Editing a nanobody against a DUF952 domain-containing protein

The surface covered by this nanobody lay on a DUF952 domain-containing protein from Bacillota. One part was a helical stretch in which a leucine and an alanine sat among charged side chains, followed by a glycine. The other consisted mostly of loops, offering acidic residues, a tyrosine and a leucine. All structures and changes in binding described here were computed, by a model that assessed predicted interfaces, and none was measured.

Target sequence: MILHCIKKIDWEDRKNKTSWGEEELAKDGFIHCSTIELFWRVTKFFEEVEDELVILCIDEDQLDSEVVYEDTENTGKLFPHVYGLINNDAVVDVLPYLRDEEGQYIKNKEFIEFEDE

Starting nanobody: QVQLVESGGALVQPGGSLRLSCAASGFTDDVIATSWYRQAPGKEREWVAAIIWEDDATSYEDSVKGRFTISRDDARNTVYLQMNSLKPEDTAVYYCARVDIEGGRARKYWGQGTQVTVSS

Here is the predicted structure of the unmutated complex.
Amino acid sequence: MILHCIKKIDWEDRKNKTSWGEEELAKDGFIHCSTIELFWRVTKFFEEVEDELVILCIDEDQLDSEVVYEDTENTGKLFPHVYGLINNDAVVDVLPYLRDEEGQYIKNKEFIEFEDE
Amino acid sequence: QVQLVESGGALVQPGGSLRLSCAASGFTDDVIATSWYRQAPGKEREWVAAIIWEDDATSYEDSVKGRFTISRDDARNTVYLQMNSLKPEDTAVYYCARVDIEGGRARKYWGQGTQVTVSS
């Protein structure tokens, strides 16, 4: 299971497509994802995003594109990067990105059994 | 292999215009996008603009919106960046990059860069 977080409005534009991710590929050469255990590390990038966000839960075994676990940001952790488009039949769940009143990330109940790394 | 060659960089006065070109050779069937990046001395390379091959959708970094226009000419296998109302802060080496799908994997190709200098 790998996770990708985007604005809900962007997901509404993509959810009926066969695949997506052209803009992410154009900017980065791959699509940034996370594991459940590492996701708390990337929530800082969403702190200033006031838009409603969703978490896409992706079964990497159903992806058509290669997934490479690598550390391109010098974090000391290997993050999954998708080298190609994401086919929507690999998206197995869509969860809300939860925030408290101060805008801080709240871990989804579906993720509670996974320890943060 | 895809090769990209940028051209059109020059010294220009503030308020001036330039058109950059990114000529591609070694064409593949599955082009995803072409982008322009720039790198000022002592700074990290930053994304400037992109054009998506499927629908010609364009996007721009906020500081260049309304001044820069990305376009393509398929007959010449070339992508352009029209830069208007140039400012000293636009001074940088400009790079094009292209993402193709090859054998089921995205691959990113870079050009060599072309220098743009905006100075009075």

Residues are numbered sequentially along each chain, without an antibody numbering scheme. The target's helical stretch ran from Glu22 to Asp28, and the nanobody met it with its binding loops (CDR1, CDR2 and CDR3) and framework residues Tyr37 and Trp47. CDR3 also reached target Glu66 and Tyr83. Each mutant was made from, and compared with, the best design so far, called the template.

1. Changing Lys108 to Arg in CDR3 gave a predicted gain in binding. The lysine had hydrogen-bonded to the backbone of target Lys27, whereas the arginine bonded to the backbone of target Asp28 and lay against Gly29. Its longer reach and flat guanidinium group probably suited the end of the helix. This mutant became the template.

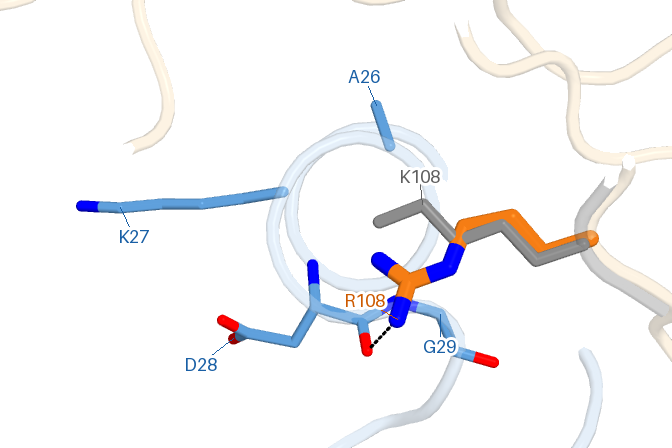
Lys108 to Arg beside target Ala26, Lys27, Asp28 and Gly29, with the old side chain gray, the new one orange and the target's residues blue. In every panel, a dashed line is a polar contact in that particular model; the discussion ignores those that don't recur across predictions.

2. Ser35 to Arg, in CDR1, brought a large predicted loss. The serine had made a hydrogen bond to the backbone of target Ala26. The mutant could not be placed reliably, so its contacts are unknown, but arginine may have been too bulky for a spot so near the helix.

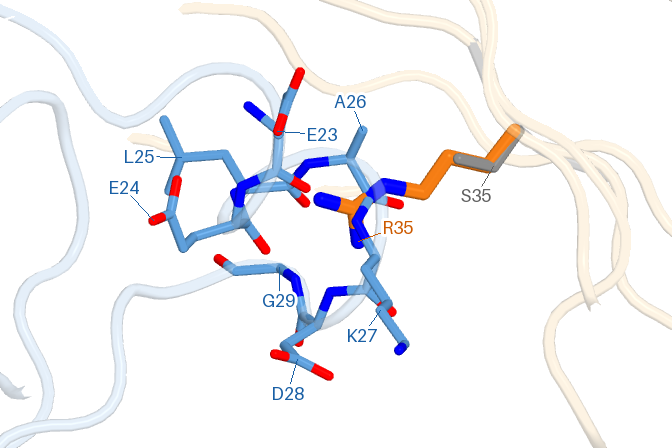
Ser35 to Arg, laid onto the template's pose, with target residues Glu23 through Gly29.

3. A large predicted loss followed the edit of Ala33 to Tyr in CDR1. The alanine's methyl group had rested on target Ala26. No trustworthy pose emerged for the mutant, though such a close approach between alanines plausibly left no room for an aromatic ring.

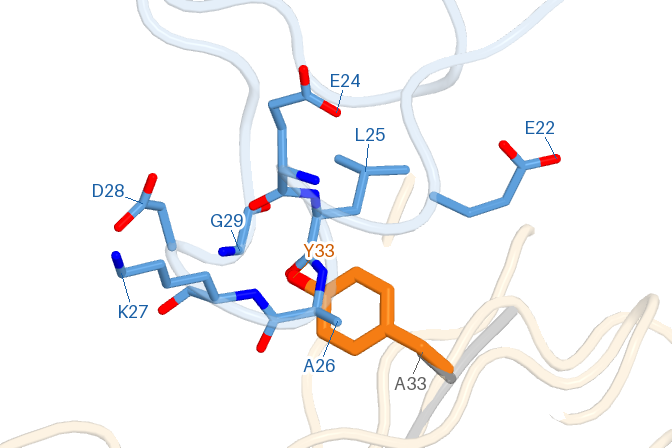
Ala33 to Tyr, superimposed on the template's pose, near target Glu22, Leu25 and Ala26.

4. Ile32 to Val in CDR1 and Gly104 to Asn in CDR3 together produced a predicted gain. Valine kept the isoleucine's contacts with target Glu22 and Leu25. The glycine had only grazed target Ser65 and Tyr83, while the asparagine's backbone hydrogen-bonded to that of target Glu66. Replacing a flexible glycine may have steadied the loop, but neither edit was tested alone. Both were carried forward.

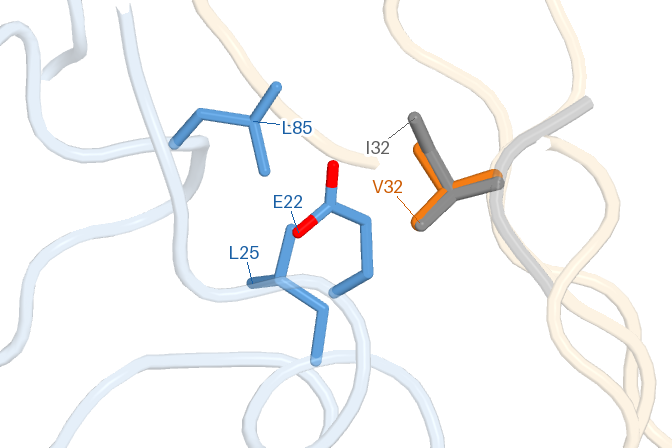
Ile32 to Val with target Glu22, Leu25 and Leu85.

5. Editing the nanobody's Asp29 to Gly, in CDR1, left predicted binding about the same. Neither residue made a lasting contact with the target, which probably explains why the charge could be removed with so little effect. The template kept its aspartate.

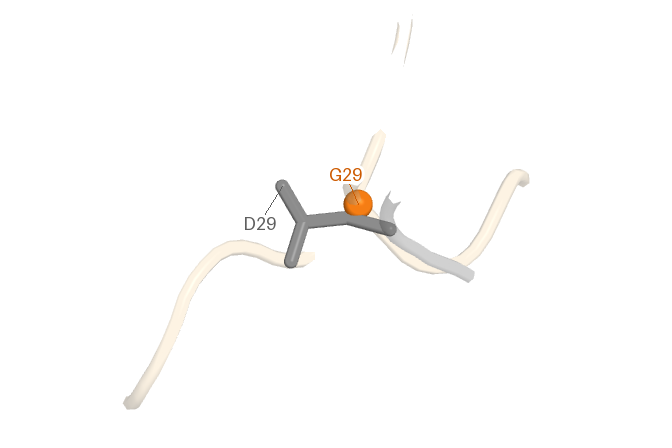
Asp29 to Gly on the nanobody, with no target residue close enough to be drawn.

6. Pairing Val32 to Leu with Ala33 to Leu in CDR1 caused a large predicted loss. Residue 32 left target Glu22 and Leu25 for Leu85, and residue 33 touched target Glu22 as well as Ala26. Elsewhere, Ser35 lost its hydrogen bond to target Ala26, Val99 came off target Leu25, and Glu54 was no longer near target Glu22. The added bulk seems to have displaced the nanobody from its seat on the helix.

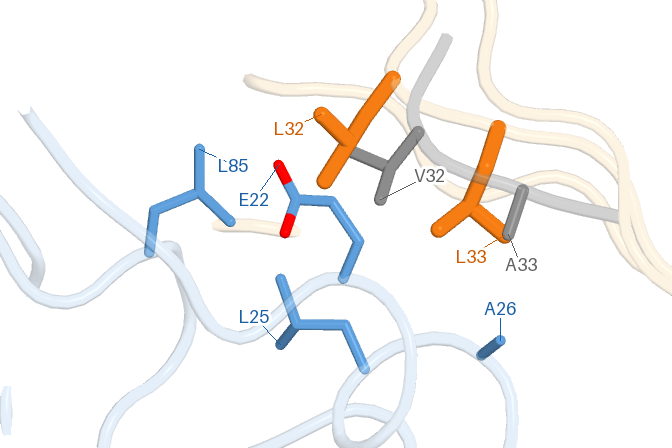
Val32 to Leu and Ala33 to Leu with target Glu22, Leu25, Ala26 and Leu85.

7. A mutant combining Trp53 to Tyr, Glu54 to Ser and Ala57 to Ser in CDR2 with Arg107 to Tyr in CDR3 showed a predicted gain. Glu54 had held a negative charge close to target Glu22, and the neutral serine merely brushed that residue. The other edited positions had no stable target contact before or after. Meanwhile, Ile101 settled against target Leu85 and Val32 lost touch with target Leu25. Relief of charge repulsion is a plausible reason, although no edit was isolated. All four entered the template.

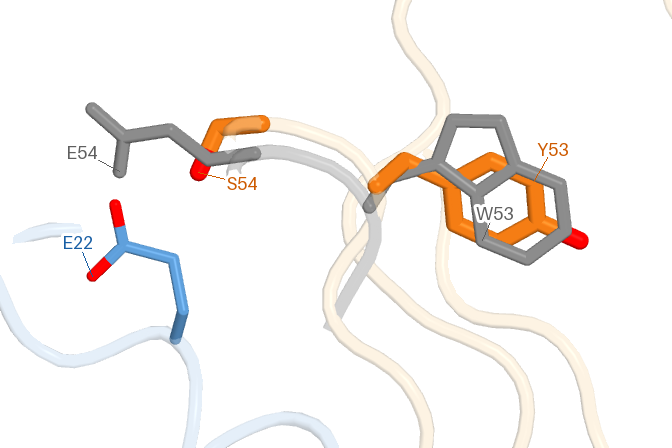
Glu54 to Ser and Trp53 to Tyr with target Glu22.

8. Ser35 to Gly, Ile52 to Arg, Arg105 to Tyr and Ala106 to Val, spread over the three CDRs, led to a large predicted loss. In the template, Ser35 bonded to target Ala26, Ile52 leaned on target Glu22, Arg105 formed a salt bridge with target Glu66, and Ala106 met target Leu25 and Tyr83. The mutant's pose was too uncertain to interpret, and the loss cannot be assigned to any one edit.

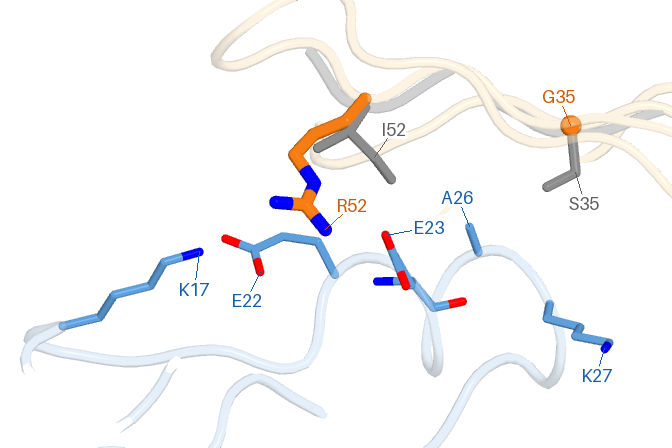
Ile52 to Arg and Ser35 to Gly, laid onto the template's pose, near target Glu22, Glu23, Ala26 and Lys27.

9. Reverting Arg108 to Lys resulted in a predicted loss. The hydrogen bond to the backbone of target Asp28 and the close contact with Gly29 gave way to glancing contacts along the helix end. Both side chains are positive, so arginine's advantage probably lay in its shape and hydrogen-bonding geometry.

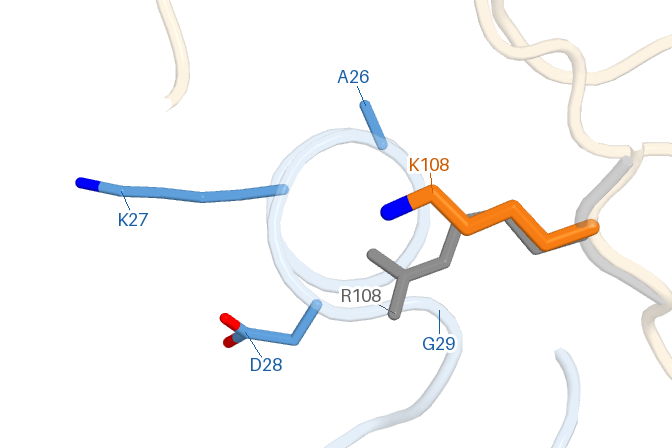
Arg108 to Lys with target Ala26, Lys27, Asp28 and Gly29.

10. With Ile101 to Glu and Arg108 to Gln, both in CDR3, the outcome was a predicted loss. The glutamate still lay against target Leu85, but the glutamine only skimmed target Leu25, Ala26 and Gly29 and lacked the bond to Asp28. Losing the arginine could account for this, as in the previous mutant, though a charge beside a leucine may also have been costly.

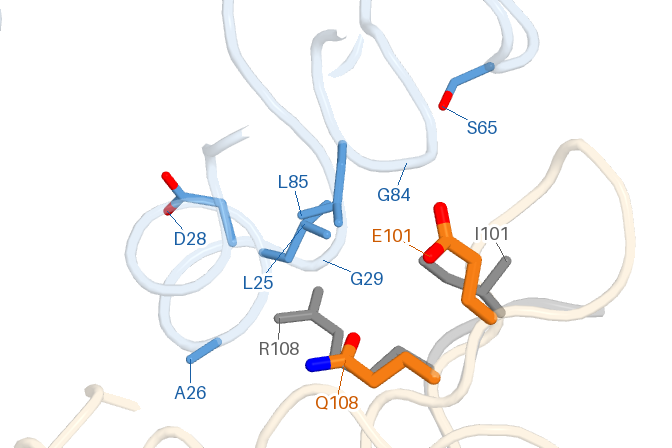
Arg108 to Gln and Ile101 to Glu with target residues including Asp28, Gly29 and Leu85.

11. Asn104 to His made no appreciable difference to predicted binding. Histidine preserved the main-chain hydrogen bond with target Glu66 and added a bond to the backbone of target Asp64, while Val32 regained target Leu25. The contacts do not explain why these additions brought no benefit. Asparagine stayed in the template.

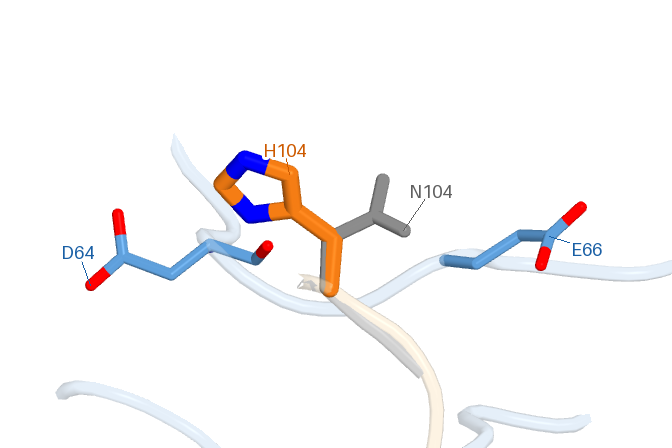
Asn104 to His with target Asp64 and Glu66.

12. Enlarging Ala106 to Leu in CDR3 gave a predicted loss. Leucine touched target Leu25 and Tyr83, but the alanine's backbone-to-backbone hydrogen bond with Tyr83 disappeared. Asn104 traded its bond with target Glu66 for contact with target Asp64, and Arg105 lost its salt bridge and packing with Glu66. Making room for the larger side chain apparently pulled the neighboring residues out of position.

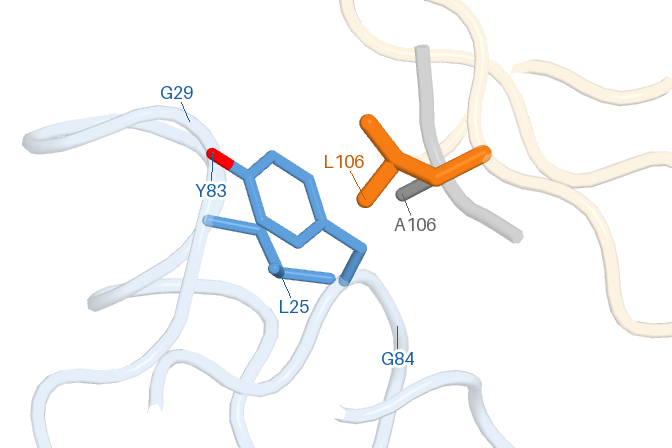
Ala106 to Leu with target Leu25, Gly29, Tyr83 and Gly84.

13. For Val99 to Phe with Asn104 to Leu, both in CDR3, the predicted loss was large. Leu104 retained the backbone bond with target Glu66. The phenylalanine extended beyond the valine's partner, target Leu25, to Ala26 and Gly29, and Ile52 picked up target Glu23. Arg108, however, lost its hold on target Asp28 and Gly29. The ring may have crowded out the arginine, although the two edits were not separated.

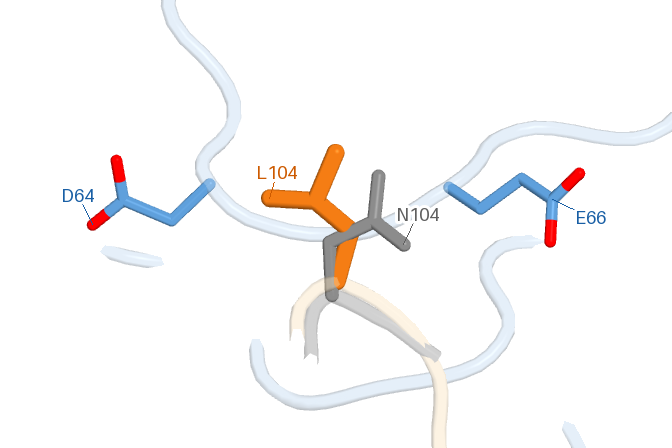
Asn104 to Leu with target Asp64 and Glu66.

14. Val32 to Ile and Asn104 to Gly, which restored two starting residues, produced a predicted loss. Isoleucine reached target Leu25 in addition to Glu22. The glycine made only faint contacts and lacked the backbone bond with target Glu66, and Ile101 slipped off target Leu85. This fits the idea that glycine loosened CDR3, but again both positions changed together.

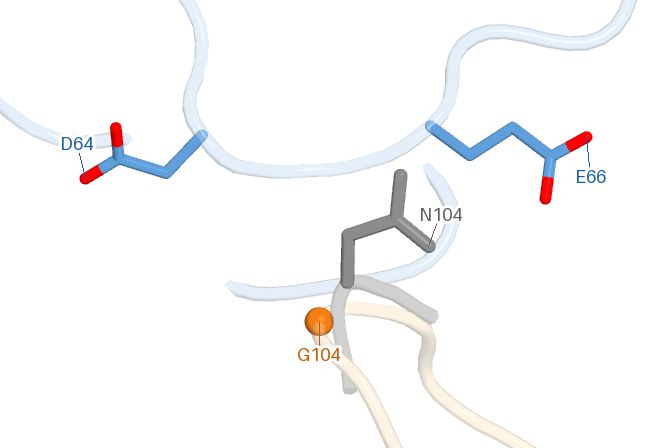
Asn104 to Gly with target Asp64 and Glu66.

15. Predicted binding held level when CDR3 was edited from Glu102 to Ile. Neither side chain engaged the target steadily, so even a swap from charged to hydrophobic seemed to matter little here. The edit was not kept.

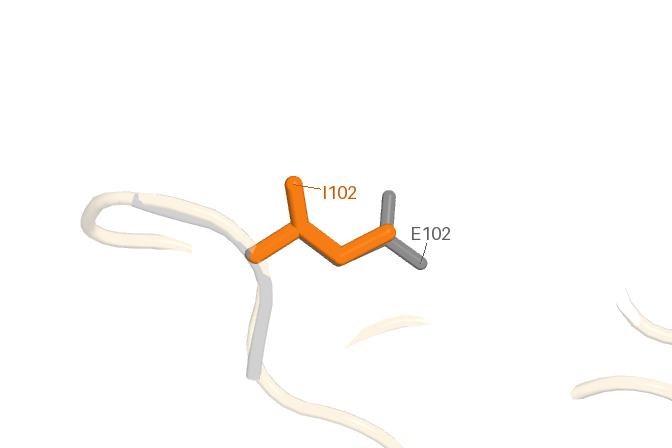
Glu102 to Ile, with no target residue near enough to be shown.

16. Ser54 to His in CDR2 was about neutral in the prediction. Histidine rested against target Glu22, which the serine had scarcely reached. The tie suggests that closer packing here offered little once the like charge was gone. The template kept serine.

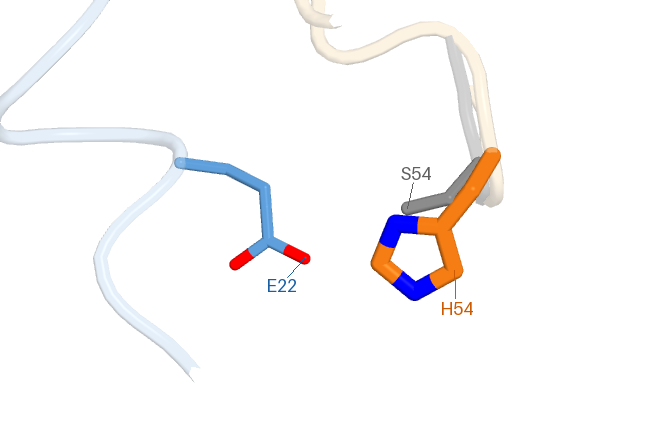
Ser54 to His with target Glu22.

17. Combining Val32 to Tyr in CDR1 with Arg105 to Gly in CDR3 brought a large predicted loss. The valine had touched target Glu22, and the arginine had lain against target Tyr83 while pairing with the charge of Glu66. No dependable pose was found. Crowding at the helix, removal of the salt bridge or both could have been responsible.

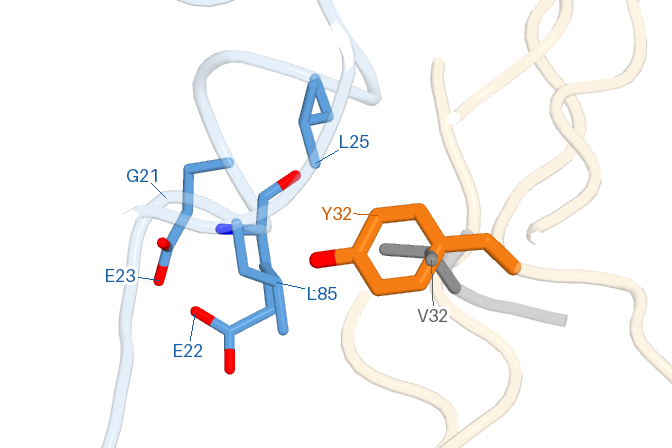
Val32 to Tyr with target residues including Glu22, Leu25 and Leu85.

18. A predicted loss came from Ala106 to Arg. The arginine hydrogen-bonded to the backbone of target Gly29 and touched Tyr83, but gave up the alanine's contact with Leu25 and backbone bond with Tyr83. As with leucine here, Asn104 shifted to target Asp64, and both it and Arg105 let go of target Glu66. Similar disruption by such different side chains points to size as the cause.

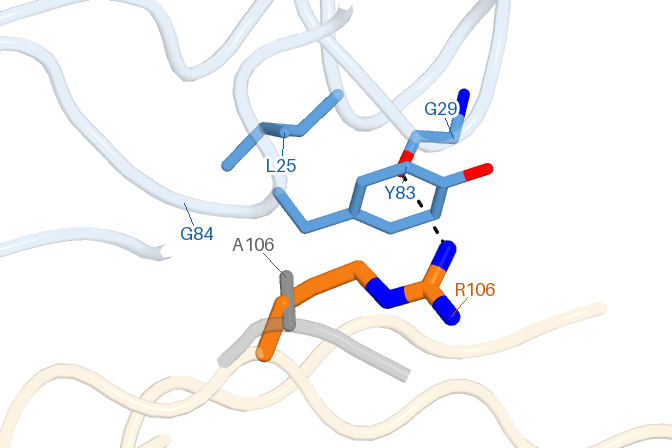
Ala106 to Arg with target Leu25, Gly29, Tyr83 and Gly84.

19. Ile101 to Pro and Asn104 to Ser, both in CDR3, yielded a predicted loss. Serine maintained the backbone bond with target Glu66, but proline did not replace the isoleucine's contact with target Leu85, and Ala106 parted from target Leu25. Lost hydrophobic contact or proline's restricted backbone may have been to blame, though a contribution from serine cannot be excluded.

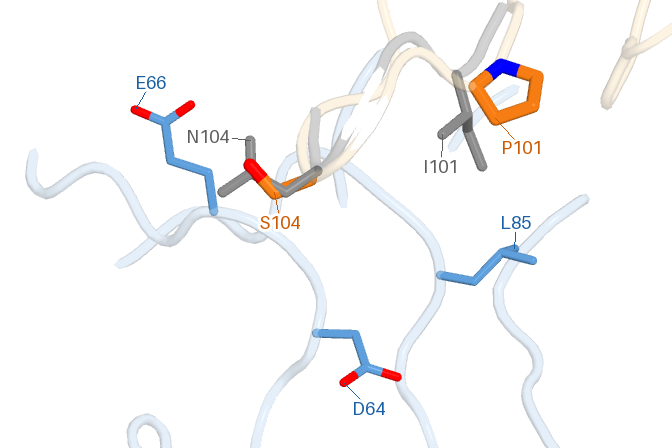
Asn104 to Ser and Ile101 to Pro with target Asp64, Glu66 and Leu85.

The best design overall was mutant 7, which had a confidently modelled interface and a large predicted gain over the start. It carried Ile32 to Val, Trp53 to Tyr, Glu54 to Ser, Ala57 to Ser, Gly104 to Asn, Arg107 to Tyr and Lys108 to Arg.

Final nanobody: QVQLVESGGALVQPGGSLRLSCAASGFTDDVVATSWYRQAPGKEREWVAAIIYSDDSTSYEDSVKGRFTISRDDARNTVYLQMNSLKPEDTAVYYCARVDIEGNRAYRYWGQGTQVTVSS

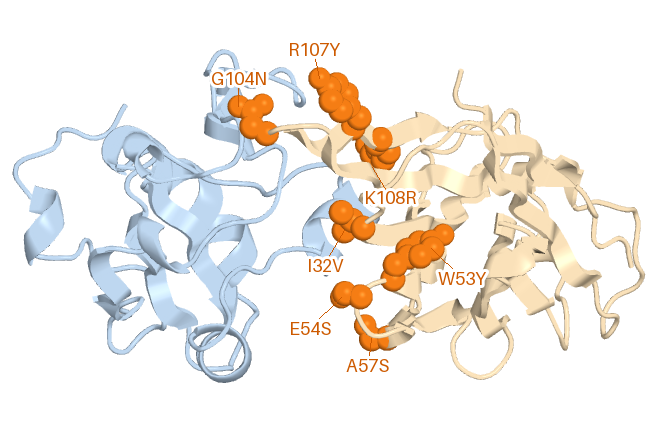
The whole final complex, with the target pale blue, the nanobody pale orange and the side chains that differ from the start as orange spheres.

Along the target's helix, the predictions favored compact side chains and hydrogen bonds to the backbone. Ala33 and Ser35 fitted closely against target Ala26, while Val32 and Ile52 met target Glu22 and Val99 met target Leu25. At position 108, arginine was preferred to lysine for engaging target Asp28 and Gly29. Framework Tyr37 bonded to the helix backbone and Trp47 lay against target Lys27, though neither was varied. At position 54, near target Glu22, serine and histidine served about equally.

Against the target's loops, the predictions favored a CDR3 with hydrophobic Ile101 on target Leu85, positive Arg105 paired with target Glu66, and small Ala106 bonding through its backbone to target Tyr83. Every residue tried at position 104 except glycine made the backbone bond to target Glu66, and asparagine and histidine fared alike.

The predictions argued most directly against bulky side chains at nanobody positions 33, 35 and 106. Combined edits also cast doubt on enlarging residue 32 or 99, removing Arg105, and placing an acid at 54, proline at 101 or glycine at 104. Overall, they favored preserving the close backbone fit to this target over adding contacts that disturbed it.